# Mutating a minibinder against a Methylibium CHAD domain-containing protein

The target was a CHAD domain-containing protein from an unclassified Methylibium.

Target sequence: MWFDLLAELARPAAPVTPAADEAVSPALPALASQRLQAWHAQALRDAKRFDTLSDEARHRLRKRLKRLRYTIEFTAGLFQRRAVERYLDALREAQEHLGEFNDVCVALAAYRPLVPQQPQTWFALGWLAARREATLAACSRSLKRLRKARPFWPD

Starting binder: NNDDDDDDDPTADPPTRAARRALSEYLQDRISALYPRRERVKAAGGPDAPAAMREIMREVEYLLSL

All structures and binding changes described here are computer predictions, not laboratory measurements.

## 1. R38K

Arg38, in the binder's first helix, hydrogen-bonded to the backbone of target Glu73 and lay against Phe74. Lysine made predicted binding weaker. Both contacts survived, so they do not explain the loss, though arginine's flat guanidinium group may suit this site better.

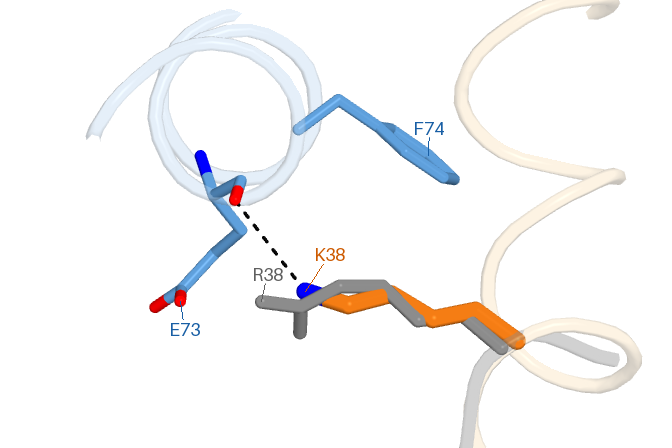
R38K beside target Glu73 and Phe74, with the old side chain gray, the new one orange and target residues blue. Dashes in these pictures mark polar contacts in a single prediction; only those that persist from model to model count as bonds in the text.

## 2. L34F

Binder Leu34, a turn earlier, also rested on target Phe74. With phenylalanine, computed binding went down. The ring still reached Phe74, but the binder shifted, losing contacts with target Trp39 and bringing its Asp8 near the like-charged target Asp46. The bulkier side chain may have fitted poorly.

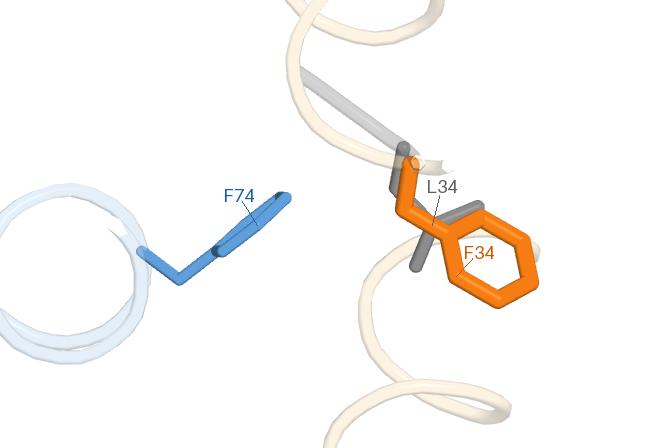
L34F with target Phe74.

## 3. L34M and S65N

This variant changed binder Leu34, against target Phe74, and Ser65, against target Leu31 at the end of the second helix. The pair was predicted to be tolerated. Both new residues kept those partners despite a shift in pose. Flexible methionine may fit where a rigid ring does not.

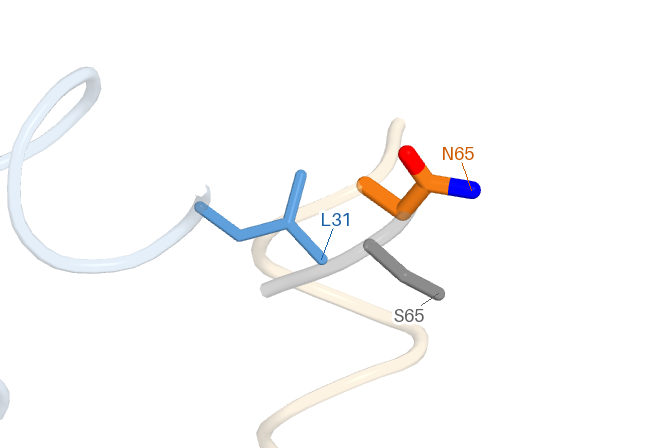
S65N with target Leu31.

## 4. L27G and I56K

Leu27 in the binder's first helix touched target Trp39, and Ile56 in the second touched Phe74. Predicted binding was far weaker, and no reliable complex emerged. Glycine removes a hydrophobic side chain and destabilizes helices, while lysine brings charge to a nonpolar patch; either could have been responsible.

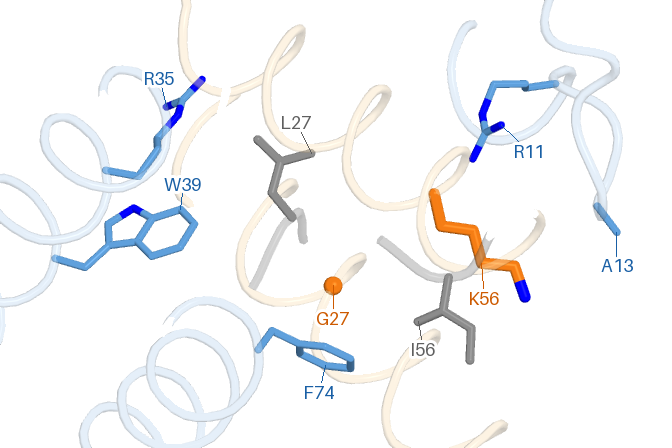
L27G and I56K overlaid on the earlier pose, near target Trp39 and Phe74.

## 5. R30D, M57Q and E61D

Binder Arg30 had no consistent partner, whereas Met57 contacted target Phe74 and Glu61 contacted target Leu28. Computed binding fell steeply, leaving the binder's placement uncertain. Polar glutamine beside Phe74 is one suspect, and aspartate's low helix propensity another.

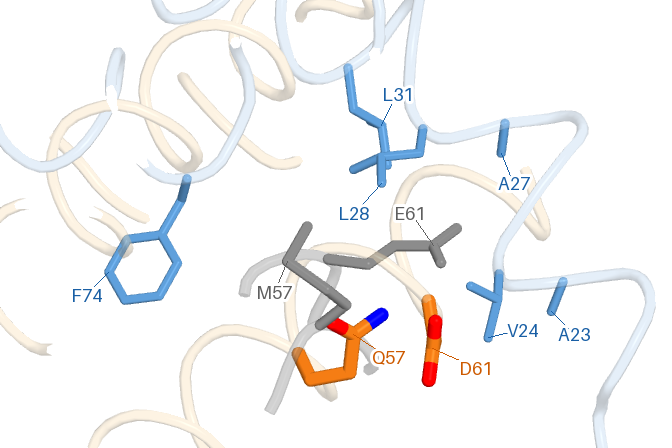
E61D and M57Q overlaid on the earlier pose, near target Leu28 and Phe74.

## 6. Q28D

Gln28, in the binder's first helix, lay against target Trp39 and Arg67. Aspartate was predicted to be advantageous, and this variant became the baseline.

Asp28 formed a salt bridge with Arg67, which binder Asp29 gave up as the pose shifted. Binder Ser24 switched its hydrogen bonding from Trp39 to Arg67, and Glu25 lost its bridge to target Arg64. A short acidic side chain probably suited this basic stretch of the target.

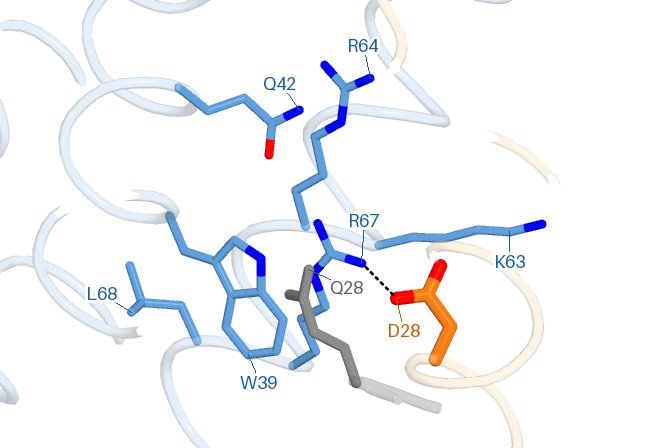
Q28D among target Trp39, Lys63, Arg64 and Arg67.

## 7. S32G, L34P and E61A

Binder Ser32 grazed target Tyr70, Leu34 sat on Phe74, and Glu61 touched Leu28 while hydrogen-bonding to Ser25. The combination was predicted to be severely damaging and gave no trustworthy pose. Glycine and proline so close together plausibly disrupted the first helix, though no mutation was isolated.

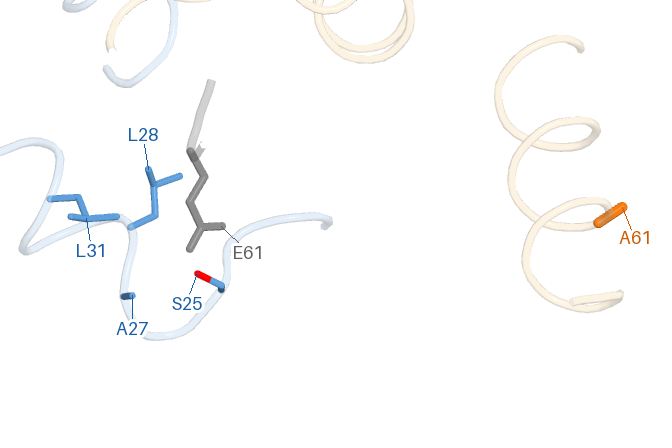
E61A overlaid on the earlier pose, near target Ser25 and Leu28.

## 8. D8S

Asp8, in the binder's N-terminal loop, formed salt bridges with target Arg60 and Arg64 but also sat near Asp46. Serine left predicted binding about level. The pose moved and Ser8 found no regular partner, so lost attraction and relieved repulsion may have cancelled.

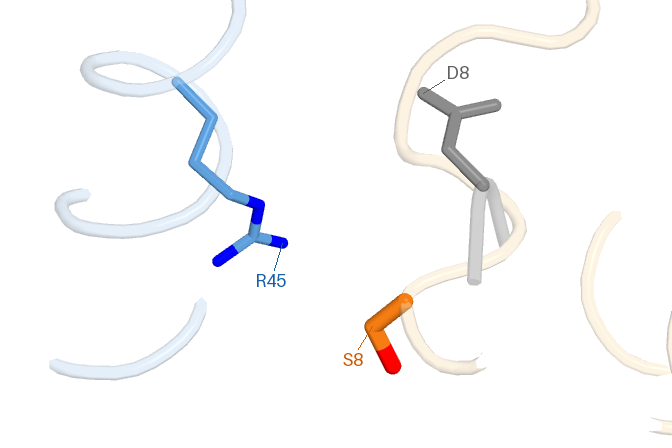
D8S near target Arg45, with the old binder overlaid on the new pose.

## 9. D5L, A19R and S24N

In the binder's loop, Asp5 made a salt bridge with target Arg35 and hydrogen bonds to Trp39 and Gln42. In the first helix, Ala19 had no steady contact and Ser24 hydrogen-bonded to target Arg67. Computed binding went up, and all three mutations joined Q28D in the baseline.

Leu5 lay against Arg35 and Trp39, retaining the backbone bond to Gln42, while Arg19 found no partner. Asn24 kept the Arg67 bonds and also touched target Arg64, which gained a salt bridge from binder Asp28. Nonpolar packing and a fuller polar network could both have helped.

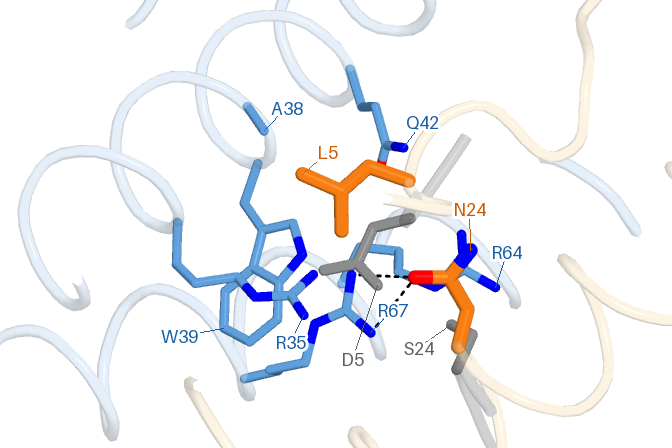
D5L and S24N with target Arg35, Trp39, Arg64 and Arg67.

## 10. L27D and L34H

Binder Leu27 now only brushed target Trp39 and Arg67, while Leu34 remained on Phe74. These replacements made predicted binding much weaker, with no dependable docking. Both put polar groups in place of leucines, which may have supported the binder's own fold as well as the interface.

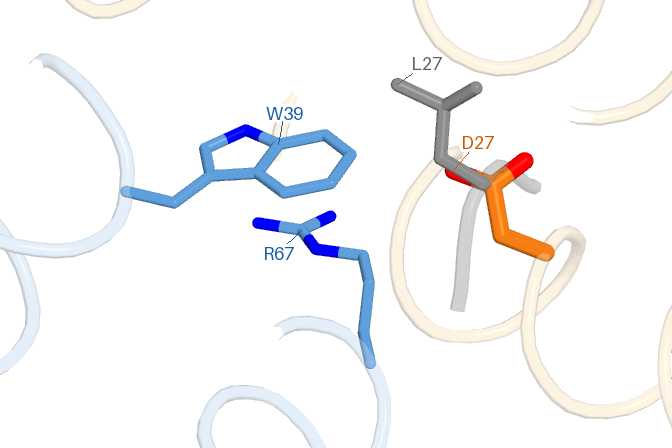
L27D overlaid on the earlier pose, near target Trp39 and Arg67.

## 11. D3N and E61T

The binder's loop residue Asp3 had no lasting contact, and Glu61 engaged target Ser25 and Leu28. Computed binding hardly moved. Asn3 stayed free, and Thr61 touched Ser25 without the hydrogen bond, suggesting that bond mattered little.

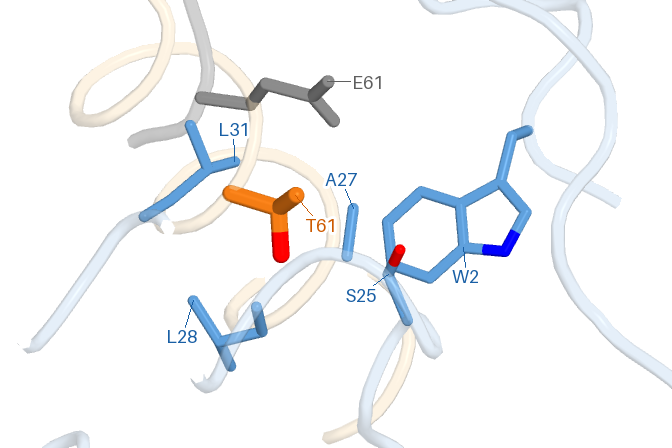
E61T with target Ser25 and Leu28.

## 12. D3N, D8S and E61T

The same mutations were combined with a change at binder Asp8, which in this baseline only sat near target Asp46. The set was predicted to be tolerated. Asn3 hydrogen-bonded to the backbone of target Ala38, Ser8 skimmed Arg45, and Thr61 touched Leu28. Removing the like-charge pairing brought no evident benefit.

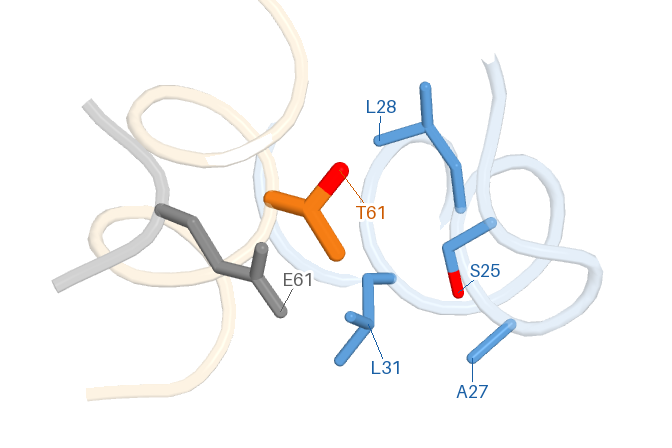
E61T near target Ser25, Leu28 and Leu31.

## 13. D8H and S65G

Binder Asp8, near target Asp46, was mutated along with Ser65, which rested on Leu31. Predicted binding stayed much the same. In a shifted pose, His8 lightly touched target Asp46 and Arg60, and Gly65 grazed Leu31 and Arg35. Neither original side chain seemed essential.

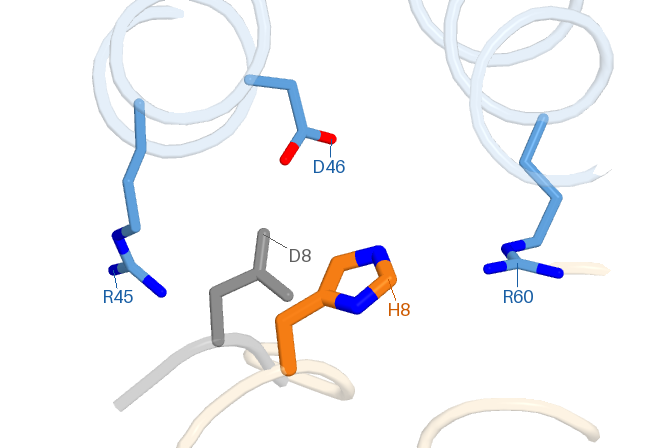
D8H with target Arg45, Asp46 and Arg60.

## 14. E61T

Here binder Glu61, the partner of target Ser25 and Leu28, was changed alone. Threonine was predicted to be neutral. It kept the Leu28 contact, supporting the idea that the Ser25 hydrogen bond was dispensable.

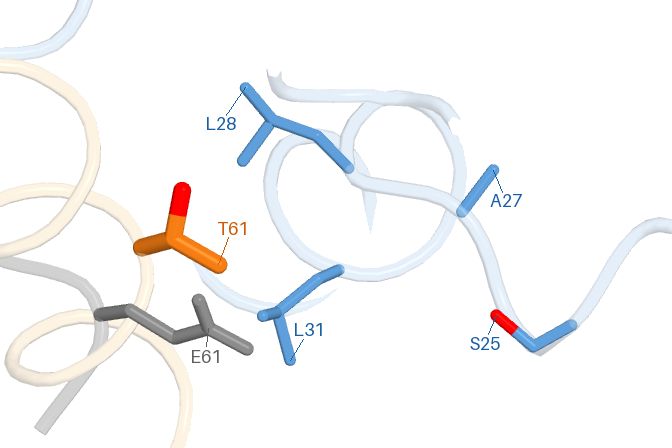
E61T alone, beside target Ser25 and Leu28.

## 15. S65T

Binder Ser65 lay on target Leu31. Threonine produced no clear change in computed binding. It made only glancing contact with Leu31 and Arg35, so its extra methyl group apparently found little to grip.

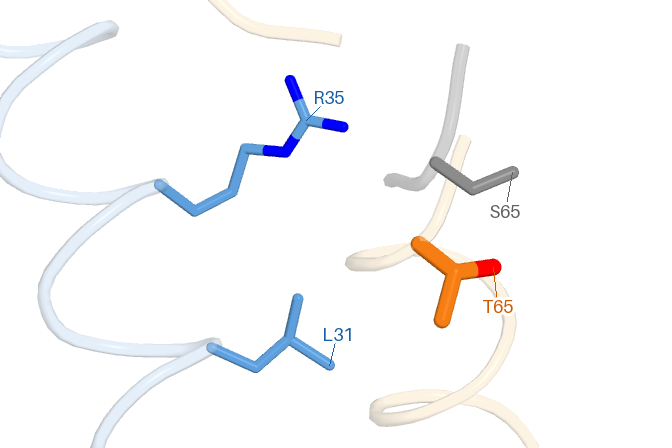
S65T with target Leu31 and Arg35.

## 16. D3N

Binder Asp3, without a stable target partner, was also mutated by itself. Predicted binding was essentially unchanged. Asn3 was equally unattached, so the charge probably contributed little in this pose.

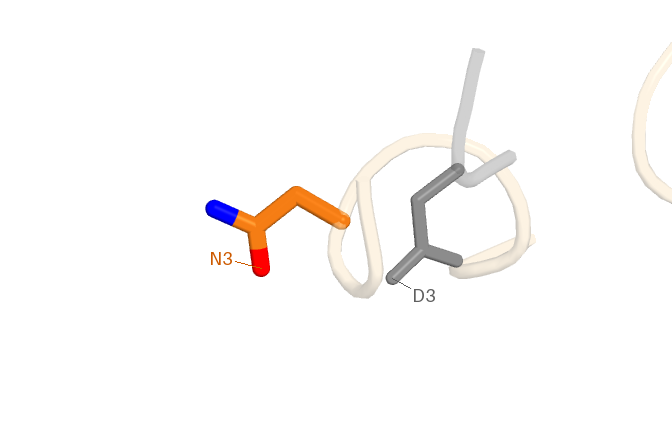
D3N with the old binder overlaid on the new pose and no target residue close enough to draw.

## 17. D6Y and D8P

In the binder's loop, Asp6 formed a salt bridge with target Arg45, and Asp8 sat near Asp46. Predicted binding was stronger, and both mutations entered the baseline.

Tyr6 lay against target Gln42 and Arg45, with a backbone hydrogen bond to Asp46; Pro8 had no steady partner. The loop moved, letting binder Asn1 and Asn2 bond to target Arg49 and Thr52. Binder Leu5 left Arg35 and Trp39 for a site around target Ala57 and Leu61.

Tyrosine offers a broad packing surface, and proline may have stiffened the loop. Earlier variants lacking Asp8 had made little difference, so removing its charge was unlikely to be the whole explanation.

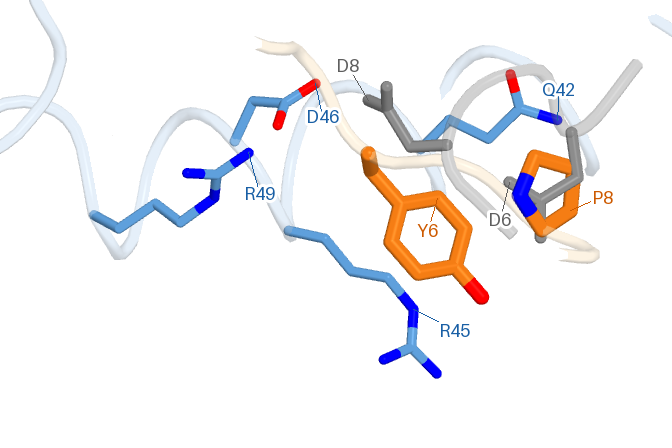
D6Y and D8P near target Gln42, Arg45, Asp46 and Arg49, with the old binder overlaid on the new pose.

## 18. E61R

Binder Glu61 still contacted target Ser25 and Leu28. Reversing its charge was predicted to be tolerated. Arg61 kept Leu28 and hydrogen-bonded to the backbones of target Leu9 and Pro26. As with threonine, the side chain's charge seemed unimportant.

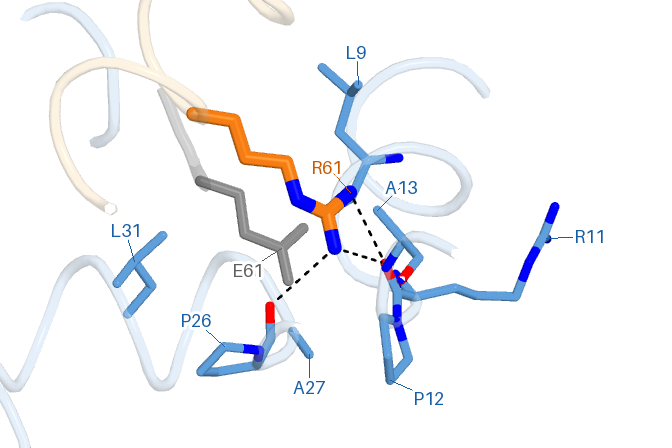
E61R with target Leu9 and Pro26.

## 19. D3E, N24H and L64F

Binder Asp3 now hydrogen-bonded to target Ser54 and Arg60, and Asn24 engaged Arg64 and Arg67. Leu64, in the binder's second helix, nestled among target Leu31, Ala32, Arg35, Trp39 and Thr71. Computed binding dropped sharply.

Glu3 lost its partners, and the binder's N-terminus released target Arg49 and Thr52. His24 kept its contacts and added Gln42. Phe64 lost Trp39 while reaching target Leu28 and Thr75. An oversized ring or a detached loop could explain the drop, but the mutations were not separated.

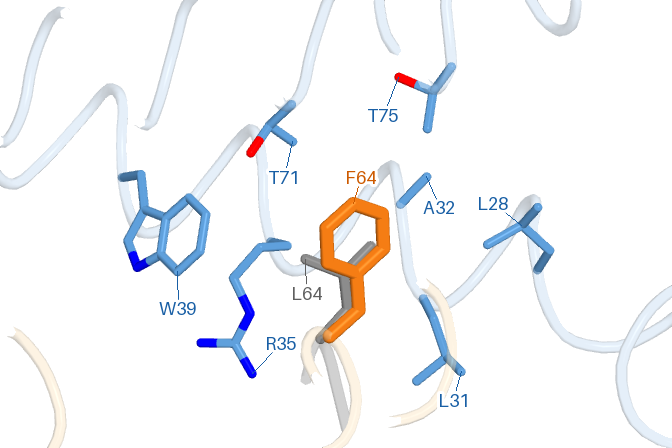
L64F among target Leu31, Arg35, Trp39 and Thr71.

## The resulting design

Variant 17 was the best overall, carrying D5L, D6Y, D8P, A19R, S24N and Q28D. Its interface was modelled with confidence, and its predicted binding was far stronger than the starting binder's.

Final sequence: NNDDLYDPDPTADPPTRARRRALNEYLDDRISALYPRRERVKAAGGPDAPAAMREIMREVEYLLSL

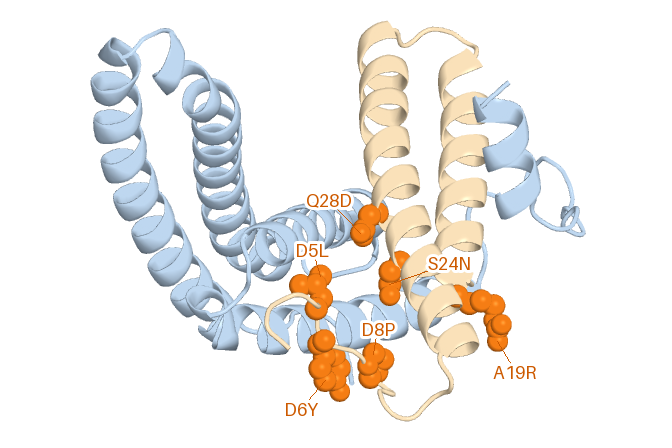
The final complex, with the target pale blue, the binder pale orange and side chains that differ from the start as orange spheres.

## What this target wants from a binder

The predictions favored a largely hydrophobic cluster around target Phe74, formed by binder Leu34, Tyr35, Ile56, Met57 and Val60, with arginine rather than lysine at 38. At position 34, leucine was preferred to phenylalanine, and methionine appeared acceptable. Binder Leu64 filled a neighboring site by target Leu31 and Trp39, and Ile31 also covered Trp39.

Target Arg64 and Arg67 favored an acid at binder position 28, the only gain traced to a single mutation, accompanied by a hydrogen-bonding residue at 24. In the binder's loop, the predictions favored Leu5, Tyr6 and Pro8 over aspartates, although these arrived in combinations. Positions 61 and 65 accepted varied side chains, as did position 3 before the loop moved.

The predictions argued against glycine or proline within the first helix and polar replacements at binder positions 27, 34, 56 and 57, and for caution with a larger residue at 64. Each of these warnings rests on variants with several mutations.